The target was sucrose-6-phosphate hydrolase from Enterobacterales.

Target sequence: MKRNCTGQGNACDAPELDASRLEFELSAACAKLDFAGALHLTVDGNGLRLERASLQTGETLTRYWLGEVHHLRVLCDRSSVEIFINHGEGVMSSRYFPDQPARVRFEGASDITLRYWSLRGCMVE

Starting minibinder sequence: EIIIALDPDGKGKAQRVAFFDEKGRRHQLSAKLSADPEKLKSQIAFLREIFPNYTFEVKDGRLIIRR

Co-folded model of the target and the binder:
């Protein structure tokens, strides 16, 4: 199943999406994303922040992209997230380890454009 | 000591560095630092807020970061 959600303005009422096999593209000045409570992305005027707990220590591991963010393309499944920043200027990836079904929620978004696809596998030829 | 070059024409690559907070947690930063004084000031202010245990100094087109 493929679905597209596009919105312009200060907020987007994006639904909670099944992240177990998901691709999405996001353009936003500010946004927060929550992957099953186990991995969090924050986009703001300073860049992109990725946060998750370390399996080894339980402490928060953080990755930062410090620079302008114009576009994010995100590929995710049940245990991993891969982020392409500004059409390839940066790449950020991480495993995450949810103890619940893999879902992504979009929170606190401003001036957002979102497109997303849940891939069902039958369109590759 | 970590040294990140400023990107005066916007064509440089992001620089990737690792830093450690006071509790020893590893954090990764990829940075494309602006040569525009206003944007750079904002970027440094952000870095000072999230890494208060480091010092930040701009010299000769570079940001110098020390623990």
């Amino acid at each position: 199943m493929k679905r597209n959600c596009t919105g312009q303005g200060n907020a987007c009422d994006a639904p909670e999406l099944d992240a177990s096999r998901l691709e999405f593209e996001l353009s936003a000045a500010c946004a927060k994303l929550d992957f099953a409570g186990a991995l969090h992305l924050t986009v703001d005027g300073n860049g992109l922040r990725l946060e998750r707990a370390s399996l080894q220590t339980g402490e928060t591991l953080t990755r930062y992209w410090l620079g302008e963010v114009h576009h994010l393309r995100v590929l995710c499944d049940r245990s991993s997230v891969e982020i392409f920043i500004n059409h390839g200027e940066g790449v950020m990836s991480s495993r995450y380890f949810p103890d619940q079904p893999a879902r992504v929620r979009f929170e606190g978004a401003s001036d957002i454009t979102l497109r997303y696809w849940s891939l069902r596998g039958c369109m590759v030829e | 000591e970590i040294i990140i070059a400023l990107d005066p024409d916007g064509k440089g690559k992001a620089q990737r560095v690792a830093f450690f907070d006071e509790k020893g947690r590893r954090h990764q930063l990829s940075a494309k630092l602006s040569a525009d004084p206003e944007k750079l000031k904002s970027q440094i202010a952000f870095l000072r807020e999230i890494f208060p245990n480091y010092t930040f100094e701009v010299k000769d087109g570079r940001l110098i970061i020390r623990r």

All structures and effects on binding described here were computed rather than measured, and they may not hold in an experiment.

In trial 1, the substitution Q28E left predicted binding essentially unchanged. Gln28 lay in the binder's third strand, where it made a backbone hydrogen bond with target Tyr64 and also rested against and hydrogen-bonded to target Arg63. Glutamate kept the backbone bond and replaced the Arg63 contacts with a salt bridge, apparently an even exchange. The starting design remained the parent, the best design so far and the basis for the next trial.

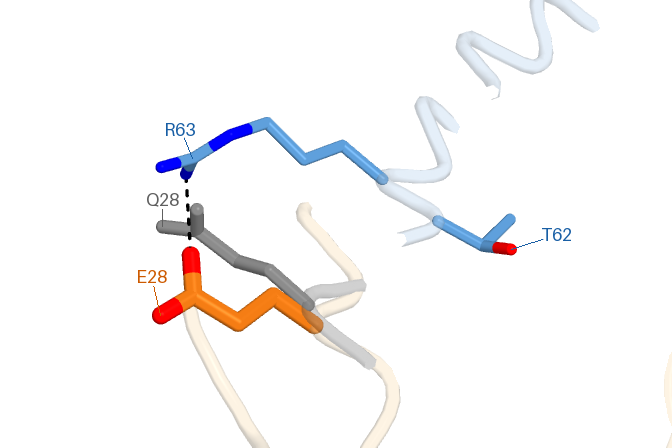
Q28E beside target Thr62 and Arg63, with the old side chain in gray, the new one in orange and target residues in blue. Each close-up shows one of several predicted models, with close polar atoms joined by dashes; a bond that most other predictions lack is treated as absent in the text.

Trial 2 introduced H27V, which ranked better. In the same binder strand, His27 had only grazed target Thr62 and Tyr64, whereas valine settled against Tyr64. A β-branched, nonpolar side chain suits both a strand and an aromatic neighbor, which probably outweighed the loss of the hydrogen bond between binder Gln28 and target Arg63. This variant became the parent.

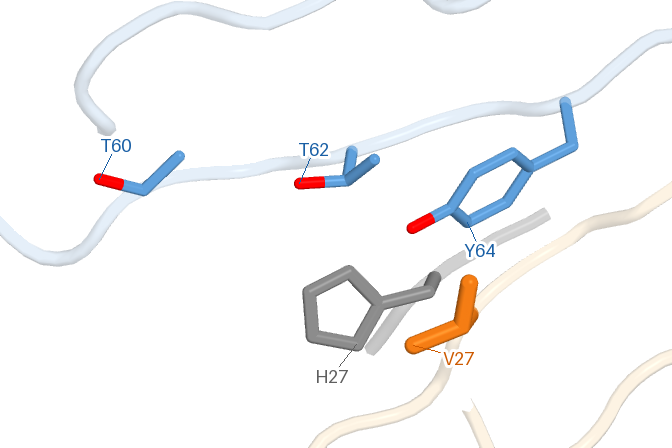
H27V with target Thr60, Thr62 and Tyr64.

With V27H/K32P in trial 3, computed binding went down sharply. No reliable bound arrangement was obtained, so the new contacts were unknown. The first substitution undid the previous gain. The second removed binder Lys32, which had formed a salt bridge with target Glu89 and a backbone hydrogen bond with target Leu66. Proline lacks an amide hydrogen and may have disrupted strand pairing, although the two effects were not separated.

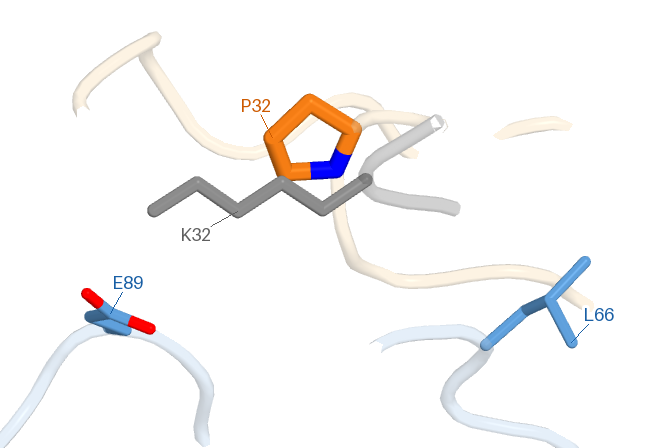
K32P near target Leu66 and Glu89, with the variant overlaid on the parent's pose.

Trial 4, L29D/K32N, also ranked far worse. The binder again could not be placed with confidence. In the parent, binder Leu29 lay against target Tyr64, and aspartate would bring a charge into that nonpolar contact, while asparagine could not reproduce the lysine's salt bridge to target Glu89. Either change could have contributed.

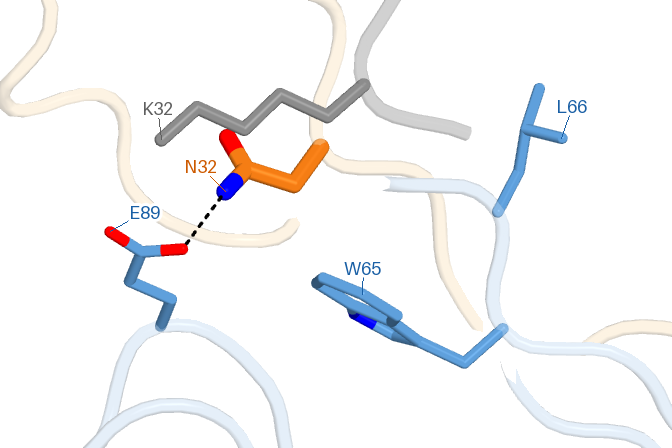
K32N with target Trp65, Leu66 and Glu89.

Trial 5 repeated Q28E, now alongside Val27, and the ranking stayed about level. Gln28 of this parent contributed only its backbone bond to target Tyr64. Glutamate retained it and added a salt bridge to target Arg63, perhaps gaining little because water competes well for charged groups. The substitution was not kept.

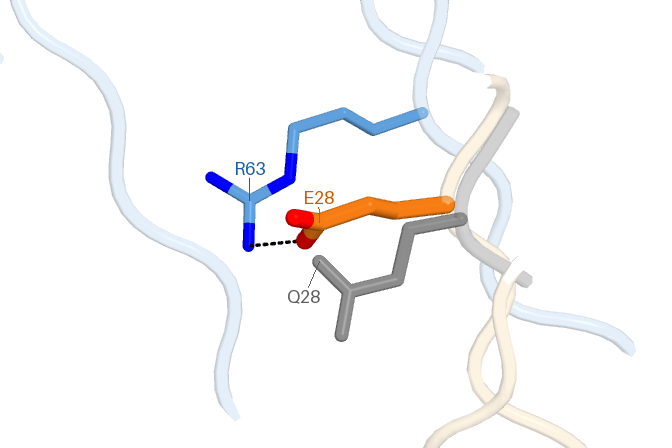
Q28E next to target Arg63.

In trial 6, A14P/Q28E improved predicted binding. Pro14, in a binder loop, leaned on target Trp65 as alanine had, and Glu28 kept the backbone bond to target Tyr64 without forming a salt bridge. Binder Leu29 gained contact with target Leu66. Because Q28E alone had been neutral in the same parent, the benefit probably came from proline, alone or together with glutamate, possibly through a stiffer loop. Both substitutions were carried forward.

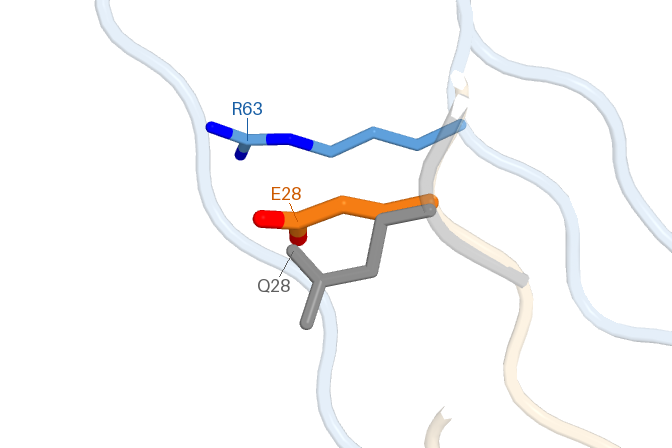
The Q28E substitution and target Arg63.

The modelled interaction got weaker with R26E in trial 7. Arg26, in the binder's third strand, had no persistent target contact, and glutamate only brushed target Thr60, Leu61 and Thr62. Binder Arg16 now sat close to target Arg63, so repulsion between these positive charges may have contributed.

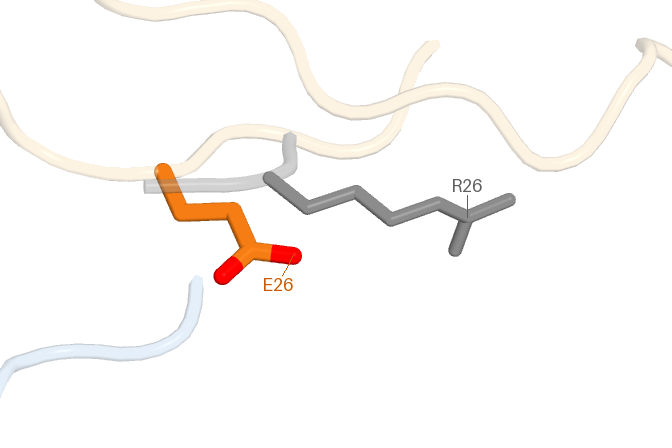
Close-up of R26E in the binder.

Trial 8 tested G10A, and predicted binding was reduced. Neither residue at this binder loop position made a lasting contact with the target. Elsewhere, binder Pro14 and Leu29 lost their respective contacts with target Trp65 and Leu66, and binder Arg16 approached the like charge of target Arg63. A new backbone bond between binder Glu28 and target Thr62 did not compensate. Glycine may have permitted a loop shape less accessible to alanine.

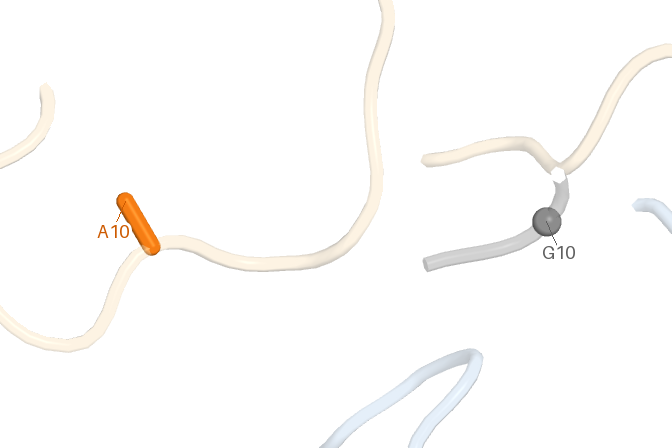
G10A, with the parent binder overlaid on the variant's pose.

K32L, in trial 9, made predicted binding much weaker. In this parent, binder Lys32 lay along target Trp65 and Glu89, paired with the charge of Glu89 and bonded to the backbone of target Leu66. The leucine variant gave no dependable pose from which to read contacts. A branched, wholly nonpolar side chain may have been a poor match for this partly polar site.

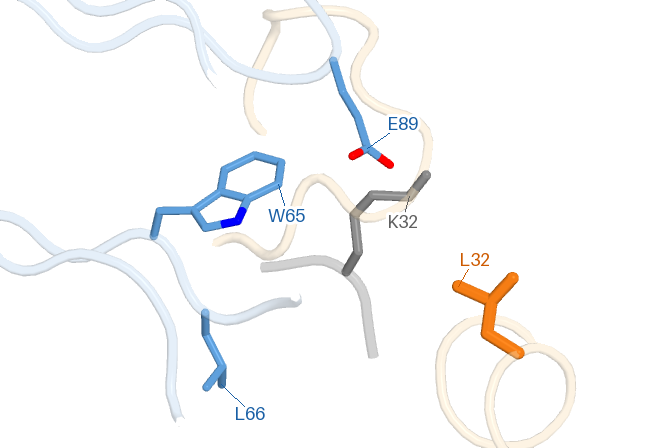
K32L overlaid on the parent's pose, with target Trp65, Leu66 and Glu89.

Trial 10 combined L29V/K32N and ranked worse. Val29 still reached target Tyr64 and Leu66, while Asn32 kept the backbone bond but lost the lysine's contacts with target Trp65 and Glu89. Binder Pro14 gained contact with target Glu89, and binder Gln43 parted from target Leu66. The decline was milder than with L29D/K32N, suggesting that position 29 tolerated valine better than aspartate, although the parents differed.

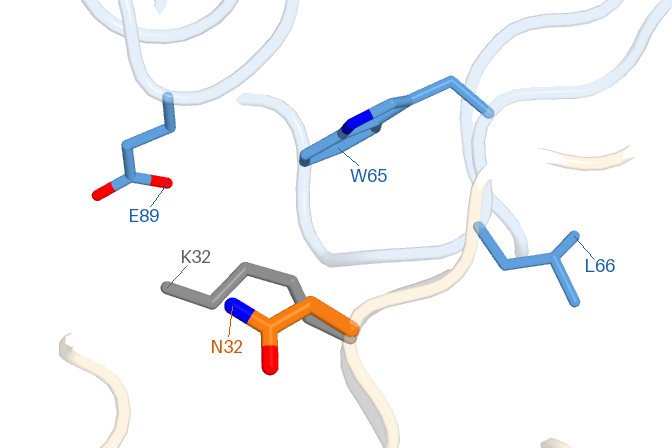
K32N beside target Trp65, Leu66 and Glu89.

In trial 11, E28V/F46Q greatly reduced predicted binding. Phe46, on the binder's first helix, had covered target Asn46, Tyr64 and Leu66. Glutamine stayed against target Asn46 and bonded to the backbone of target Gly45, but left the two hydrophobic residues. Binder Lys32 and Gln43 also lost contact with target Trp65 and Leu66, respectively. Val28 kept its backbone bond and added one to target Thr62. Loss of the aromatic ring was a plausible cause, but this pair did not isolate it.

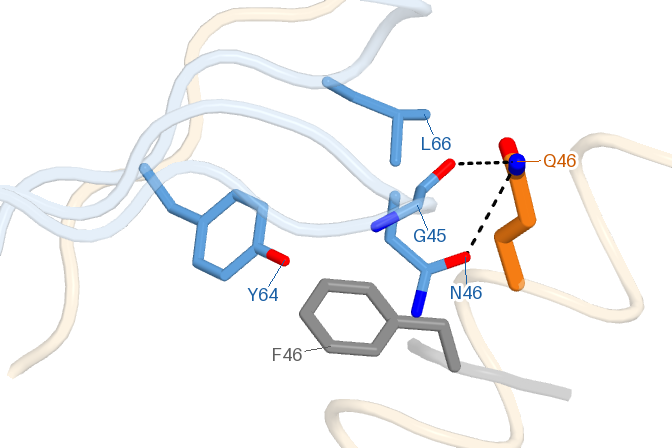
F46Q among target Gly45, Asn46, Tyr64 and Leu66.

Trial 12, A31N, ranked far below the parent. Ala31 in the binder's third strand had fitted against target Leu66, whereas asparagine found no stable contact. The binder shifted, separating its Pro14 and Lys32 from target Trp65 and its Leu29 from target Tyr64. A larger, polar side chain apparently could not be accommodated where the methyl group had sat.

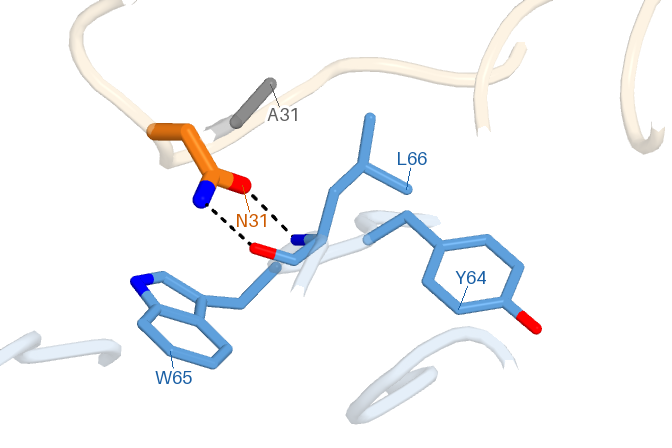
A31N with target Tyr64, Trp65 and Leu66.

Computed binding fell steeply with A31K/L33I in trial 13. The variant's placement was too uncertain to assign contacts. Binder Leu33, in a loop, had only skimmed target Leu66, while Ala31 had sat firmly against it. A poor fit for the long, charged lysine would agree with the A31N result, although an effect of isoleucine could not be excluded.

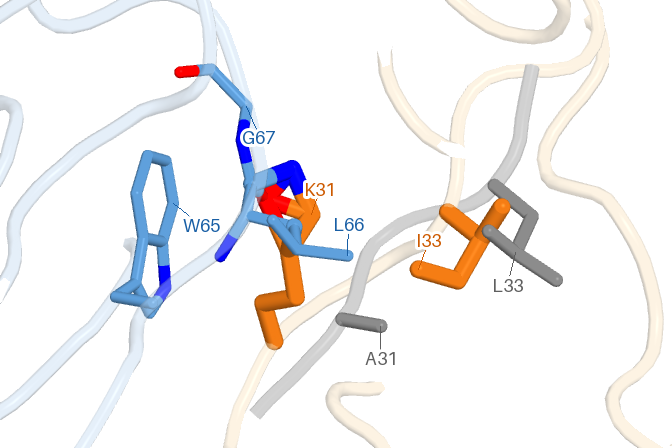
A31K/L33I near target Trp65, Leu66 and Gly67.

Trial 14 introduced S30R, and the modelled interaction became much weaker. Binder Ser30 had made backbone hydrogen bonds with target Tyr64 and Leu66 while touching the intervening Trp65. Arginine preserved the bonds, but neither it nor binder Lys32 now rested on that ring. New contacts from binder Leu33 to target Leu66 and from binder Ser42 to target Asn46 did not offset the loss. The flexible, charged side chain seemed ill suited to covering the tryptophan.

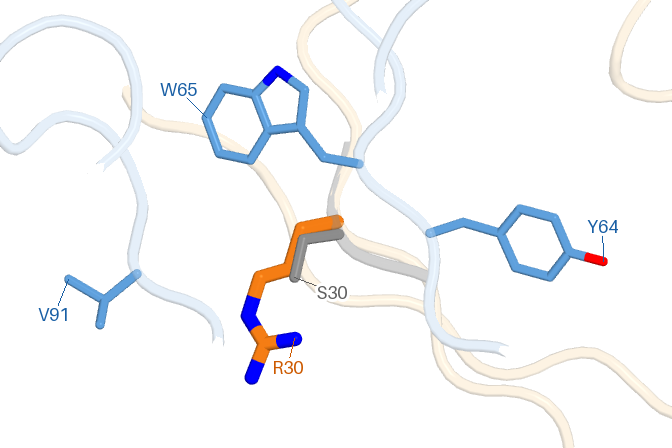
S30R with target Tyr64, Trp65 and Val91.

With L29N/Q43N in trial 15, predicted binding was far weaker. Asn29 stayed against target Tyr64 and hydrogen-bonded to its backbone, but lacked the leucine's contact with target Leu66. On the binder helix, Asn43 also gave up Leu66 and made only glancing contact with target Asn46. The pose moved, and binder Pro14 left target Trp65. Uncovering Leu66 from both strand and helix offered a likely explanation, without singling out either substitution.

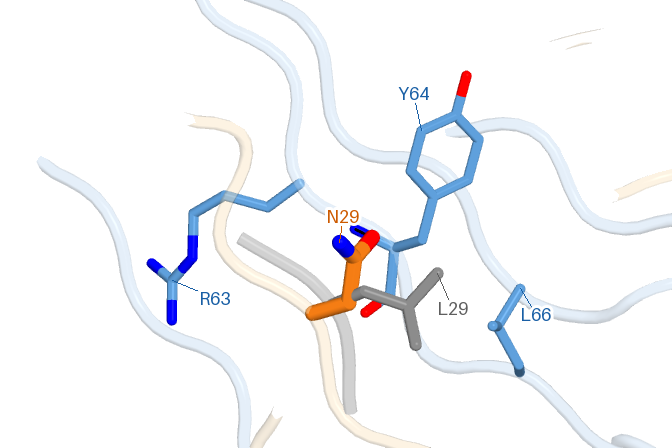
L29N beside target Arg63, Tyr64 and Leu66.

In trial 16, F46L ranked far worse. Leucine retained contact with target Asn46 but no longer met target Tyr64 or Leu66, and a new hydrogen bond from binder Ser42 to target Asn46 did not make up the difference. Hydrophobicity alone thus appeared insufficient at this helix position, where the breadth of the phenyl ring was probably needed.

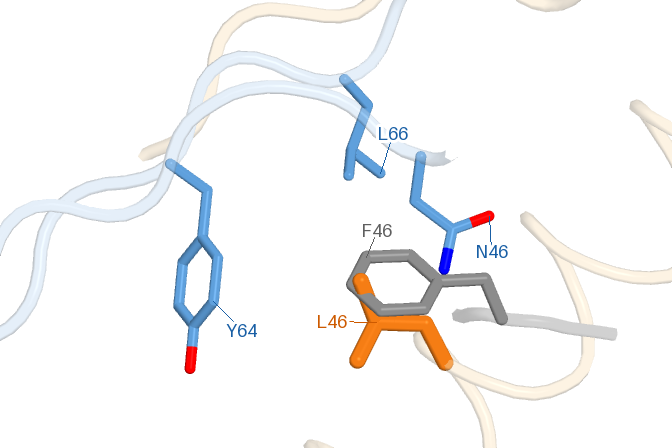
Binder F46L with target Asn46, Tyr64 and Leu66.

Trial 17 introduced S30I, and the modelled interaction became much stronger. Like serine, isoleucine bonded to the backbone of target Tyr64 and Leu66 and lay against target Trp65, so the contact partners alone did not explain the gain. Its larger nonpolar surface probably covered the indole ring better, and β-branching may have steadied the strand. The gain came even though binder Ala31 lost contact with target Leu66 and binder Lys32 lost its salt bridge to target Glu89. This variant became the parent.

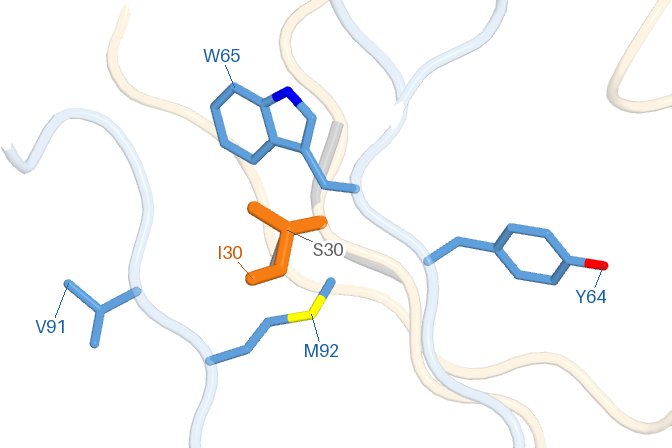
S30I among target Tyr64, Trp65, Val91 and Met92.

V27N, in trial 18, sent computed binding sharply down. Val27 had nestled against target Thr62 and Tyr64, and asparagine exchanged that packing for a hydrogen bond to the Thr62 backbone. Binder Arg25 and Ser42 gained hydrogen bonds to target Thr60 and Asn46, respectively, and binder Lys32 recovered its salt bridge. As the comparison with histidine had suggested, nonpolar packing here seemed worth more than added polar contacts.

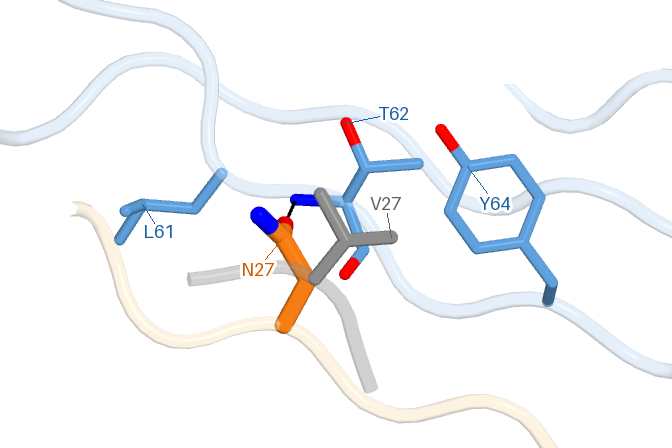
V27N with target Leu61, Thr62 and Tyr64.

In trial 19, E28D reduced predicted binding. Both residues made only the backbone hydrogen bond with target Tyr64, so the contacts did not account for the difference. Aspartate's lower tendency to form strands was one possible reason. The parent was retained.

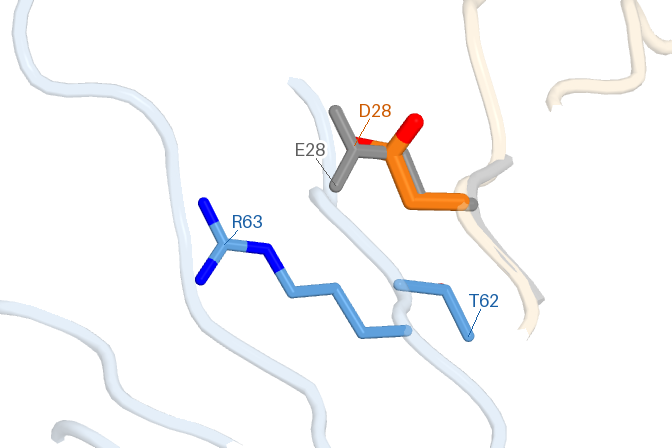
E28D beside target Thr62 and Arg63.

The best design overall came from trial 17 and carried A14P/H27V/Q28E/S30I. It ranked far better than the starting design, and its interface was predicted with confidence.

Final minibinder sequence: EIIIALDPDGKGKPQRVAFFDEKGRRVELIAKLSADPEKLKSQIAFLREIFPNYTFEVKDGRLIIRR

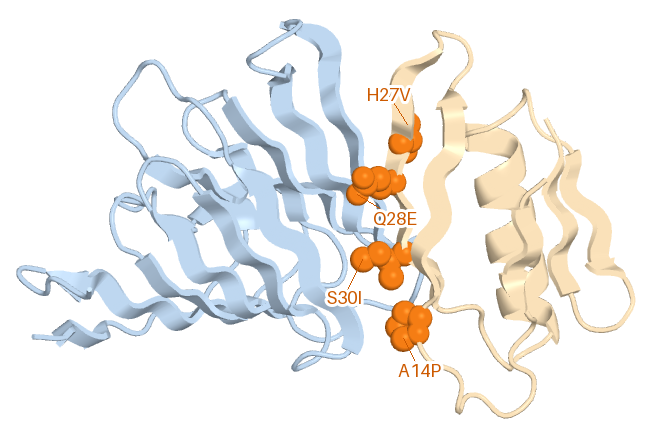
The final complex, with the target in pale blue, the binder in pale orange and side chains that differ from the start as orange spheres.

Taken together, the predictions favored a binder that paired a strand with the backbone of target Tyr64 and Leu66, through binder positions 28, 30 and 32, and covered the neighboring hydrophobic side chains. On that strand they favored valine at 27 against target Thr62 and Tyr64, leucine at 29 across target Tyr64 and Leu66, and especially isoleucine at 30 on target Trp65, which binder Pro14 also contacted. From the binder helix, they favored the aromatic Phe46 over target Asn46, Tyr64 and Leu66. Binder Gln43 and Leu47 further enclosed target Leu66, and binder Ile50 met target Tyr64. At the margins, binder Arg25 lay against target Glu59 and binder Lys39 formed a salt bridge with target Glu68, although neither was varied.

The predictions also preferred a small residue at binder position 31, glutamate or glutamine at 28, and lysine at 32, where lying along target Trp65 and Glu89 seemed more important than the salt bridge. They disfavored polar or charged replacements at the hydrophobic contacts, arginine at 30, leucine at 32 or 46, aspartate at 28, glutamate at 26 and alanine in place of binder Gly10. In these models, extra hydrogen bonds and salt bridges did not repay lost packing on target Tyr64, Trp65 and Leu66.